# Minibinder design against a VOC domain-containing protein

The target is a VOC domain-containing protein.

Target sequence: MFGKTKAFSSFSVNDLQQAKNFYQQTLGIEVESGEKEPVITLKIAGMPSVLIYEKPNHTPATFTVLNFPVSNVEEAVDQLTAKGIKFQQYEGELKTDKKGIFRGGGPVIAWFTDPAGNILSVMEQA

Starting binder sequence: GKKERLSEAEIAKYFKGMPEKDRRLMVKLFAALMRKGVLTAKEAKKMMKKMYKLYEQDYEKLMKAYDQLIFAIYFAQ

Co-folded model of the target and the binder:
């Protein structure tokens, strides 16, 4: 029934200009935006638009909102770290290495956040 | 400019009891709704009064209304 709709995903941020700078400049994603508009739209190949909007009560989710498959996670992590991204560090069953990369089973993956605290990942396709 | 729109200062008055950051977001939202023709000035005034009442009484419903209006901006682009 709904599989043929033009569904889109959305999440909020606390500062739309910071979000635009982050997704466009740091992550290299095409962003559609307008001056004084309360929304921006991420244009990512192979998927519907992702709507990002500024929200008064923004609280980041506790789960990953966008996952980026890449051919080499360590290379992506190095590039993003060079741009100032700080990758999450975990201990125990999710123990990450010094760079924040988890290799303990399943896809190789690393987590980081946008400026609003929304959780993102880069991961290797199995 | 036209009488189909409210100035940002006029919009801000409807949300005077909100924290400044939230008031600025409401101004941005309603200015965009009128600029894109989603709401007339008369419709915007009615909606802003409803939203301020929700701010006083039911913050969850306020945030649902906020999201709905954001989605209307998205569909009007």

All structures and binding outcomes described here are computed predictions, not measurements.

## Helices 2 and 4 and the C-terminus

The first variant applies L25R+Y74S to the starting design, which serves as the initial reference. L25, on binder helix 2, lies against target E54 and P56, while Y74, on helix 4, covers target F8 and L51. The pair is predicted to be deleterious and is dropped. The binder cannot be placed reliably, so its new contacts are unknown. Lost hydrophobic contact at either site could be responsible.

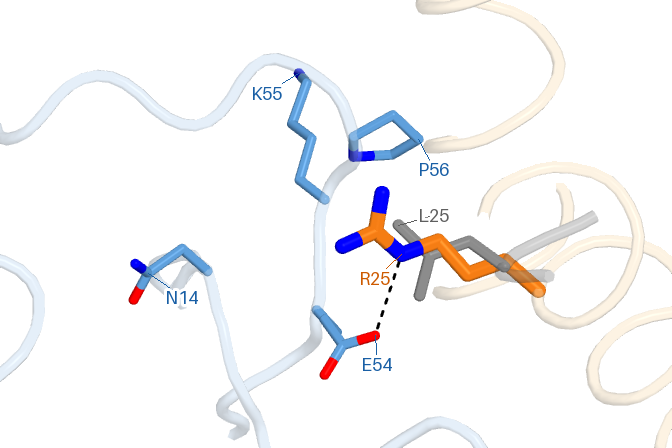
L25R is shown with the old side chain in gray, the new one in orange, and target N14, E54, K55 and P56 in blue. In every panel, a dashed line is a polar contact in that particular model; the description keeps to bonds found in a majority of the models.

I73L+Q77N alters the binder's C-terminal end, where I73 rests on target P38 and Q77 grazes target V39. Predicted affinity increases, and this variant becomes the reference. L73 keeps the proline contact, and N77 hydrogen-bonds to target E37. Binder L29 now also reaches target P38, while binder R35 trades its salt bridge with target E37 for a hydrogen bond to the backbone of target E35. A closer fit around this target loop may explain the gain.

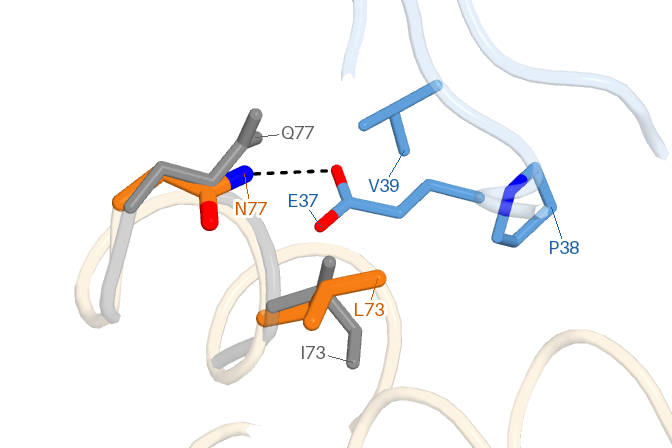
I73L and Q77N are shown with target E37, P38 and V39.

A9K+K50E+Y55F changes positions on binder helices 1 and 3 that have no consistent contact with the target. Predicted binding is stronger, and all three substitutions are carried forward. The new residues also stay off the interface, but binder K21 and D22 now meet target P56, with K21 giving up its hydrogen bond to the backbone of target N14. The effect is presumably indirect and cannot be assigned to one substitution.

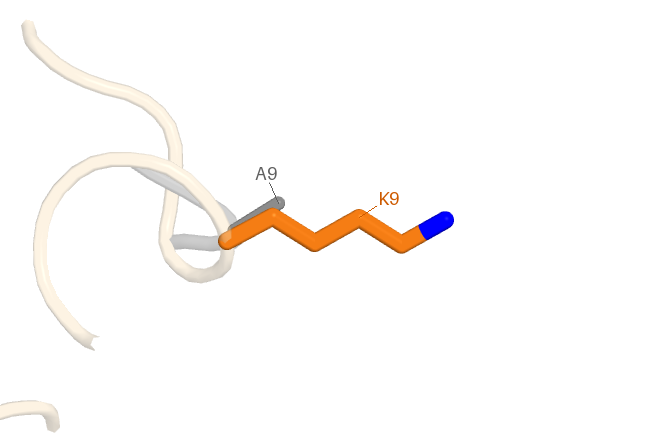
A9K is shown, with no target residue near enough to draw.

Y66M+Y74N replaces two tyrosines on helix 4. Y66 lies along target Y53 through P56 and hydrogen-bonds to the backbone of target E54, and Y74 meets target F8 and L51. Predicted affinity decreases sharply, so the reference stands. No dependable binding geometry emerges. The loss of broad aromatic surfaces is a likely cause, and methionine also lacks tyrosine's hydrogen-bonding hydroxyl.

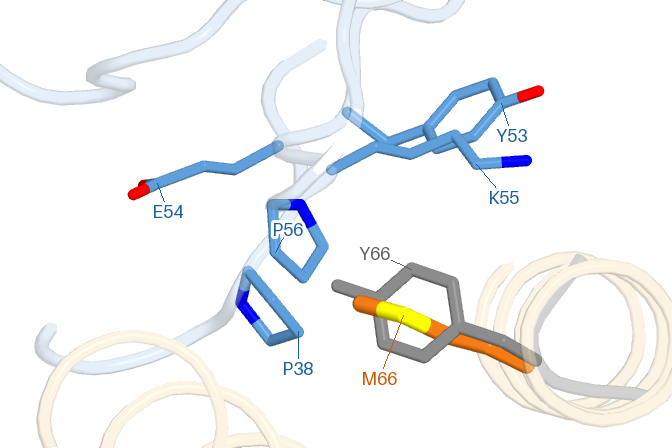
Y66M is shown with target P38, Y53, E54, K55 and P56.

K21V+K28Y removes two lysines from helix 2. K21 touches target P56, while K28 runs along target K36, E37 and P38 and forms a salt bridge with target E54. The combination is predicted to be neutral and is not kept. V21 leaves the interface, and Y28 retains only target K36, suggesting that the lost contacts contribute little or are compensated.

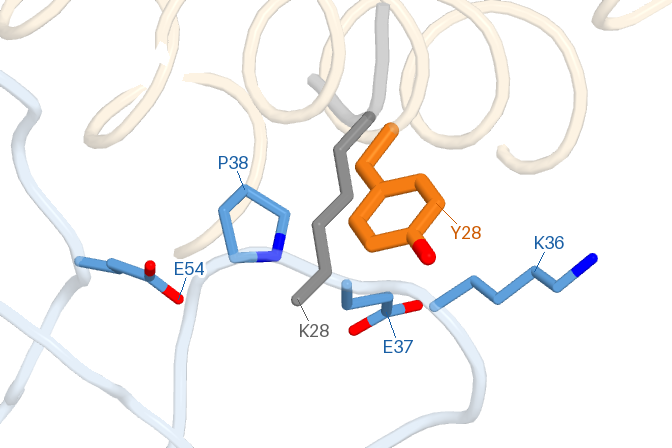
K28Y is shown with target K36, E37, P38 and E54.

## Helix 3 and the middle of helix 4

K45E reverses a charge on helix 3, at a position that does not engage the target. Predicted affinity is essentially unchanged, and the reference keeps lysine. E45 makes no lasting contact either, which probably explains the indifference.

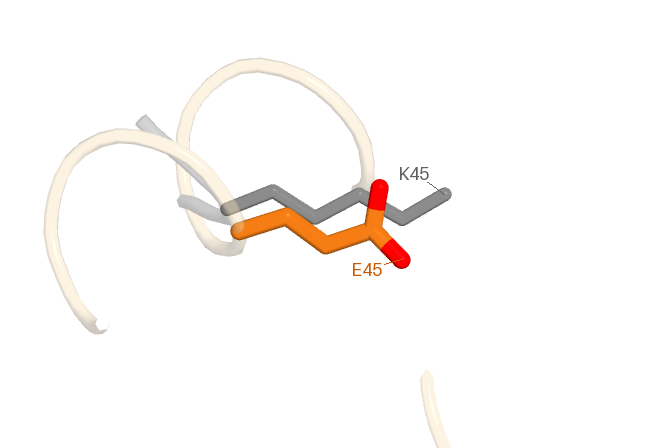
K45E is shown, with no target residue within drawing range.

I70D changes a helix 4 residue nestled against target P38, V39 and Y53. It is predicted to be strongly deleterious and is discarded. The complex can no longer be modelled with confidence. Aspartate probably pays a high cost to shed water against this hydrophobic patch, while offering little of isoleucine's nonpolar surface.

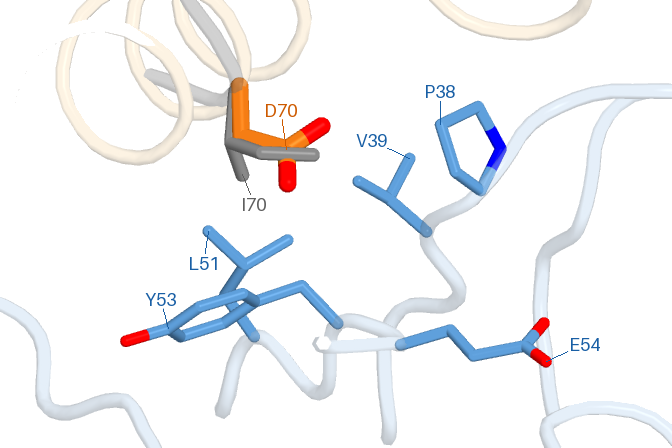
I70D is shown with target P38, V39, L51, Y53 and E54.

F71S alters the next residue, whose ring rests on L51 in a target strand. Predicted binding is weaker, so F71 stays. S71 only brushes target F8, binder L29 and L73 lose target P38, and binder K28 loses target E37. Serine seems too small and polar to cover the leucine, and the looser fit may spread across the interface.

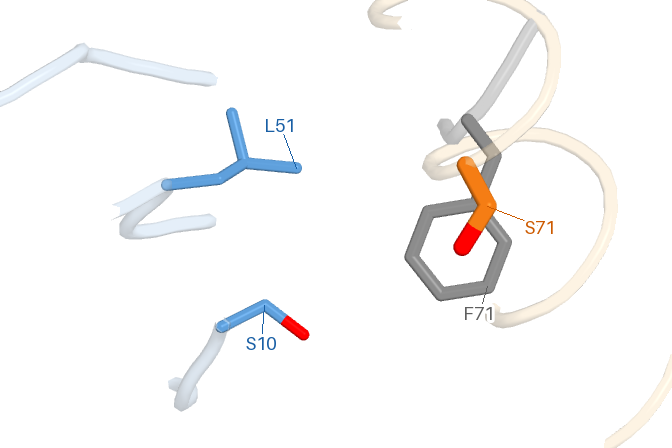
F71S is shown with target S10 and L51.

## Contacts with the target loops around P38 and P56

In L25T+L73S+N77T, the outgoing L25 contacts target E54, K55 and P56, L73 contacts target E37, P38 and V39, and N77 hydrogen-bonds to target E37. Predicted binding is much weaker, and the variant is set aside. T25 still reaches target E54 and P56, but S73 makes only glancing contact and T77 disengages. Shrinking both leucines plausibly removes useful packing, though the three effects cannot be separated.

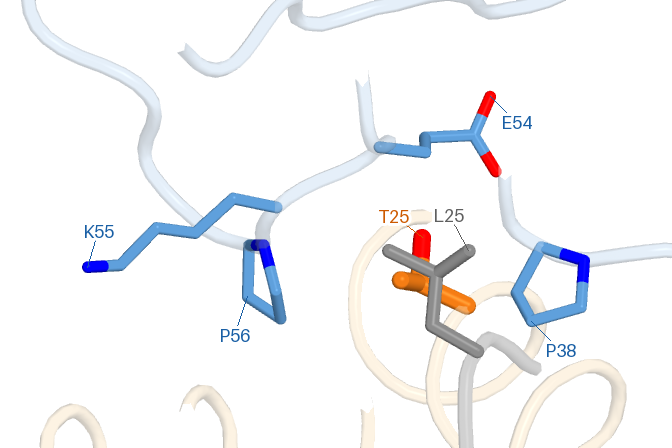
L25T is shown with target P38, E54, K55 and P56.

R24N+L25D+N77Y changes L25 and N77 again, along with R24, which forms a salt bridge with target E54. Predicted affinity decreases, leaving the reference in place. N24 loses the bridge, and D25 puts a negative charge close to that same glutamate. Y77 keeps a hydrogen bond to target E37 and also lies against target V39. Unfavorable electrostatics around target E54 is therefore a reasonable, but unisolated, explanation.

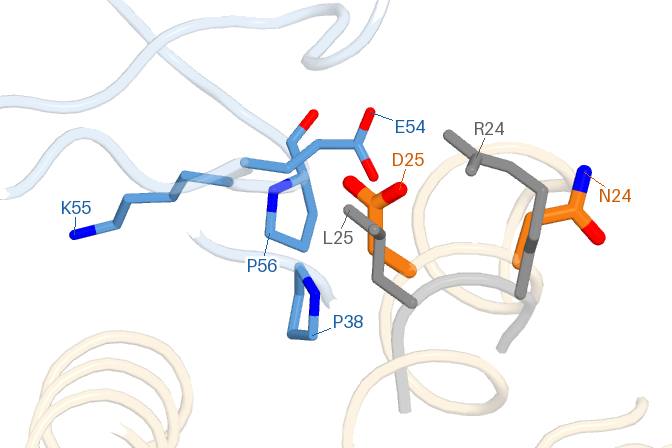
L25D and R24N are shown with target P38, E54, K55 and P56.

D22V+N77F replaces an aspartate touching target P56 and the asparagine bonded to target E37. The pair is predicted to be deleterious and is not adopted. V22 still meets the proline, but F77 finds no stable partner, and binder K21, L25 and K28 each lose some contact. Phenylalanine's inability to make the terminal hydrogen bond may contribute, as may a looser helix 2.

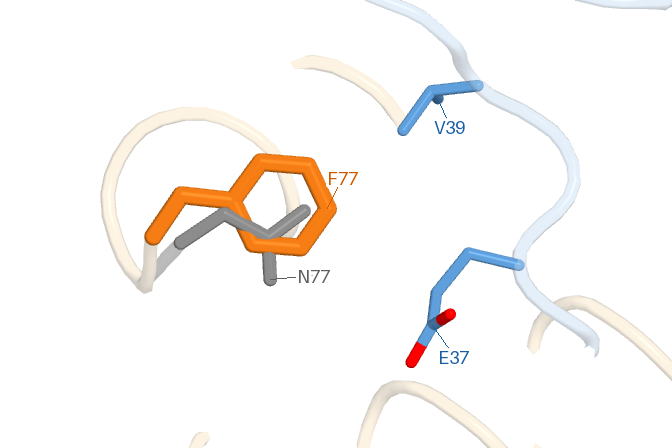
N77F is shown with target E37 and V39.

K28R+R35Y acts on helix 2, where K28 spans target K36 through P38 and pairs with target E54, and R35 hydrogen-bonds to the backbone of target K36. Predicted binding weakens, and neither substitution is kept. R28 preserves the salt bridge and hydrogen-bonds to the backbone of target K36 and E37, whereas Y35 falls out of contact. Losing R35 may outweigh the new bonds, or those bonds may bring no net benefit.

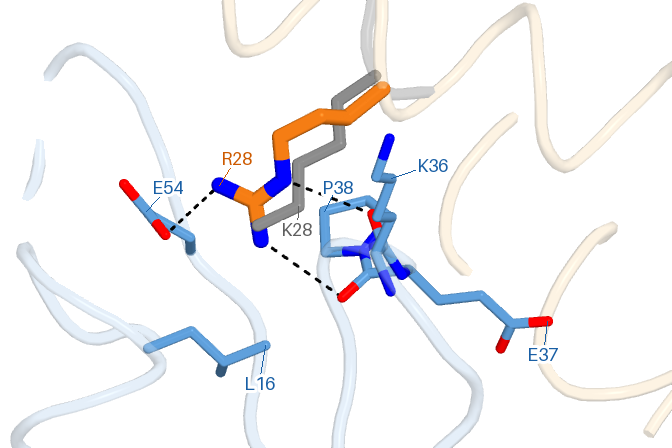
K28R is shown with target L16, K36, E37, P38 and E54.

K28N+Y59M+N77R changes the same K28, the Y59 that leans on target N57, and the N77 that bonds to target E37. Predicted affinity is lower, so the reference holds. N28 and M59 scarcely reach the target, while R77 forms a salt bridge with target E32 and a hydrogen bond to target T41. Binder K21 and D22 also lose target P56. The new polar contacts apparently do not make up for the lost packing.

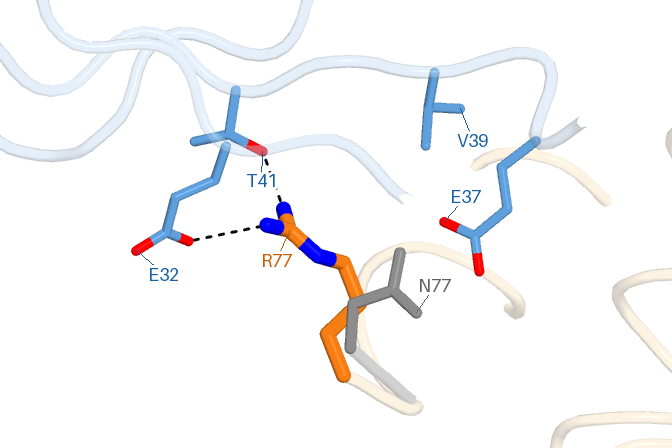
N77R is shown with target E32, E37, V39 and T41.

N77Q restores the starting residue in place of the asparagine bonded to target E37. It is predicted to be neutral, and N77 remains. Q77 only skims target E37 and V39. The hydrogen bond thus appears to be worth little, which points to I73L as the likelier source of the gain from I73L+Q77N.

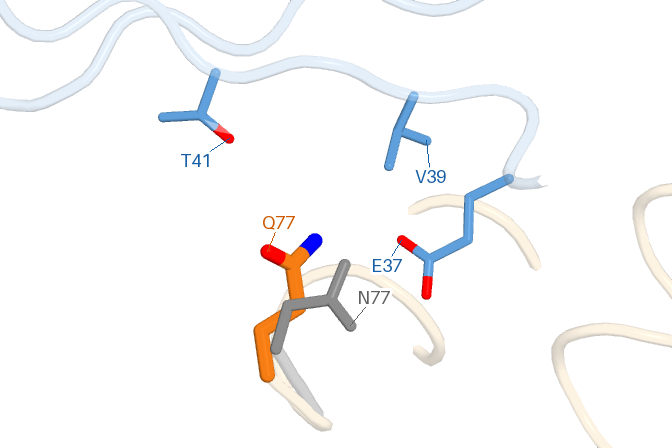
N77Q is shown with target E37, V39 and T41.

F30I changes a helix 2 residue with no persistent target contact. It is predicted to be beneficial and joins the reference. I30 does not engage the target either, so the contacts do not explain the result. Altered packing within the binder is one possibility.

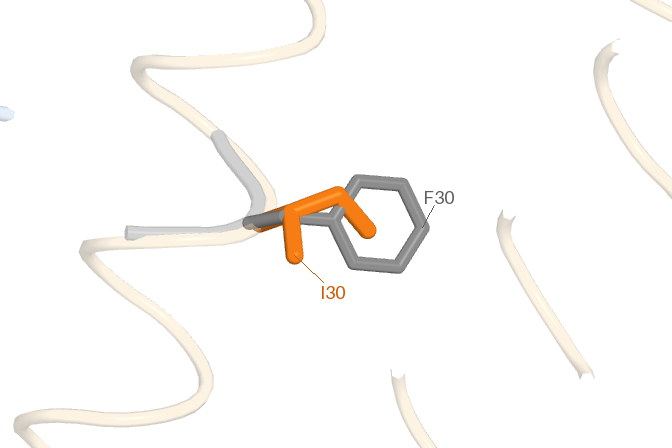
F30I is shown, with no target residue close enough to include.

In E8D+K28Y+K36N, binder E8 on helix 1 initially grazes target K36, K28 lies along target K36 through P38, and binder K36 forms a salt bridge with target E37. Predicted binding is weaker, and the variant is dropped. D8 gains a salt bridge with target K36, Y28 touches only that lysine, and N36 hardly meets target E37. Since K28Y was tolerated alongside K21V, the lost bridge to target E37 is a plausible cause.

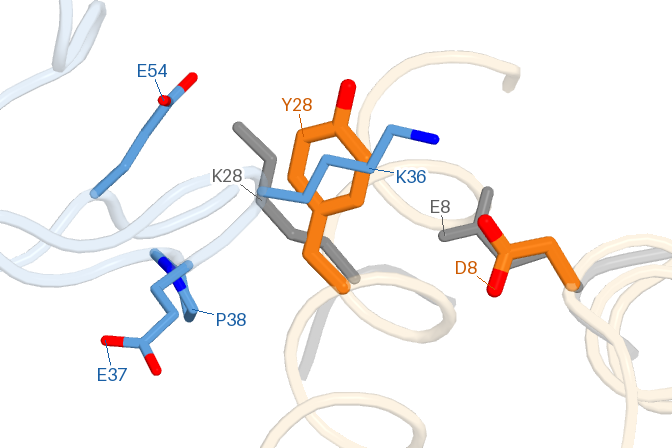
K28Y and E8D are shown with target K36, E37, P38 and E54.

## The target F8 and L51 patch and the P56 edge

K21V+Y74F replaces K21, now hydrogen-bonded to the backbone of target P56, and Y74, which covers target F8 and L51. Predicted affinity decreases, and the reference is retained. F74 keeps its ring contacts, V21 barely reaches the proline, and binder Y66 loses its packing against target E54. The earlier neutral variant containing K21V hints that the tyrosine hydroxyl matters, although K21 made a different contact in that reference.

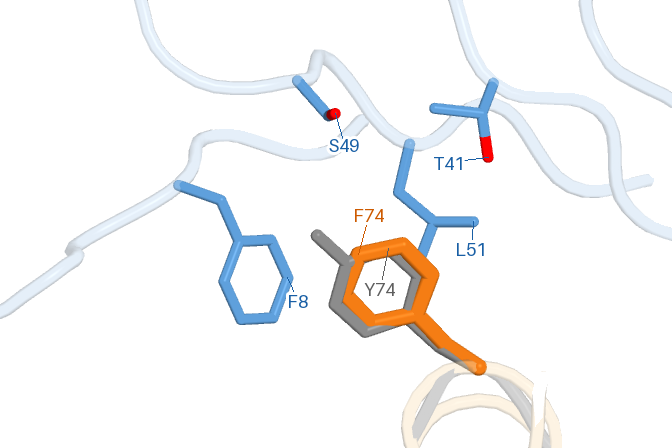
Y74F is shown with target F8, T41, S49 and L51.

D22E+M47K+F75M involves D22 beside target P56, M47 away from the interface on helix 3, and F75 against target F8. Predicted binding is about the same, and nothing is carried forward. E22 maintains the proline contact, K47 stays clear, and M75 touches target F8 only lightly. A ring at position 75 seems dispensable in this combination.

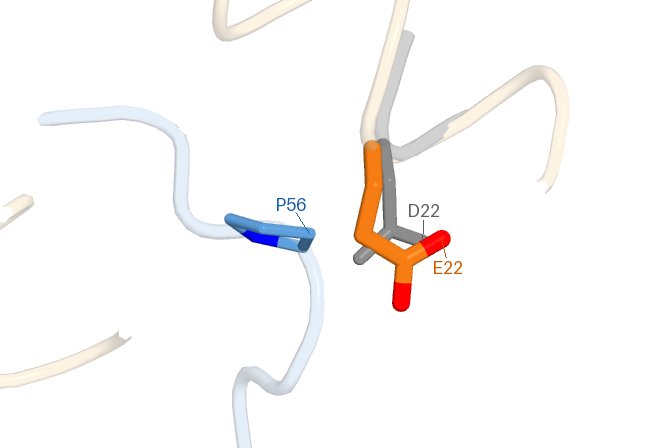
D22E is shown with target P56.

Y74I changes only the tyrosine over target F8 and L51. Predicted affinity falls steeply, and tyrosine stays. I74 contacts target V39 and L51 but loses F8, while binder F71 shifts from target L51 to target F8 and S10. The shorter, branched side chain probably cannot span the patch as a flat ring does.

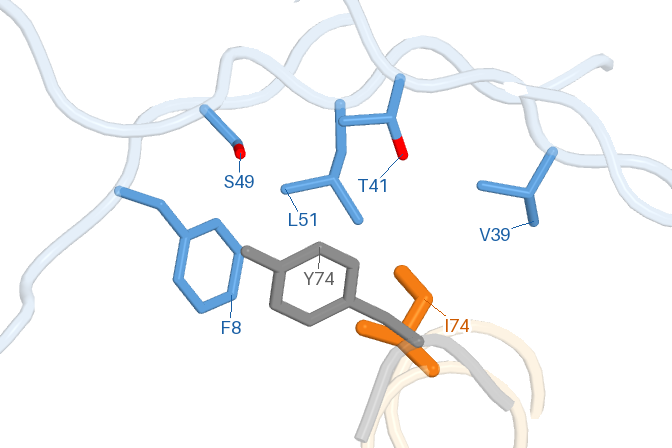
Y74I is shown with target F8, V39, T41, S49 and L51.

## The interface as a whole

The best design carries A9K+F30I+K50E+Y55F+I73L+Q77N. Its predicted binding is much stronger than that of the starting design, and its interface is modelled with moderate confidence.

Final binder sequence: GKKERLSEKEIAKYFKGMPEKDRRLMVKLIAALMRKGVLTAKEAKKMMKEMYKLFEQDYEKLMKAYDQLIFALYFAN

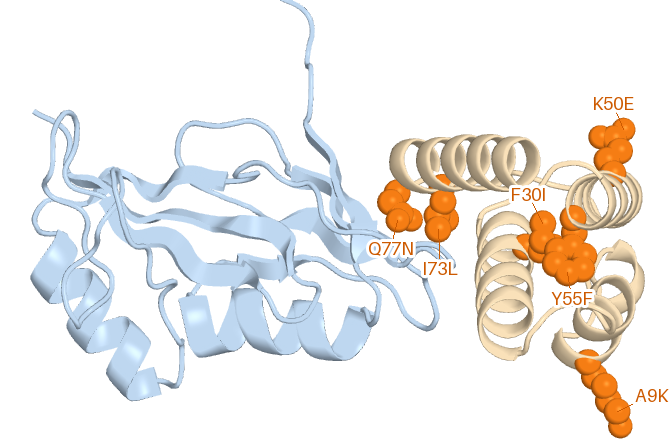
The final complex is shown with the target in pale blue, the binder in pale orange, and side chains that differ from the start as orange spheres.

The predictions favor a hydrophobic face on binder helix 4 that covers target F8, P38, V39, L51 and Y53. Single substitutions give the clearest support to isoleucine at binder position 70, phenylalanine at 71 and tyrosine at 74. Combined variants suggest keeping leucine at 73 against the target loop around P38, and Y66 and L25 against target E54 through P56.

Around this core, the predictions lean toward basic binder residues: R24 near target E54, and R35 and K36 at the loop bearing target E37. None of these is tested alone. Binder positions 45, 75 and 77 tolerate at least some change, and positions off the interface, such as 30, can raise predicted affinity. The models disfavor a charge at 70, small polar replacements for the large hydrophobic residues, loss of the ring at 74 and, probably, an acid beside target E54. New polar contacts at the rim do not rescue predicted binding in the variants that give up this packing or these charges.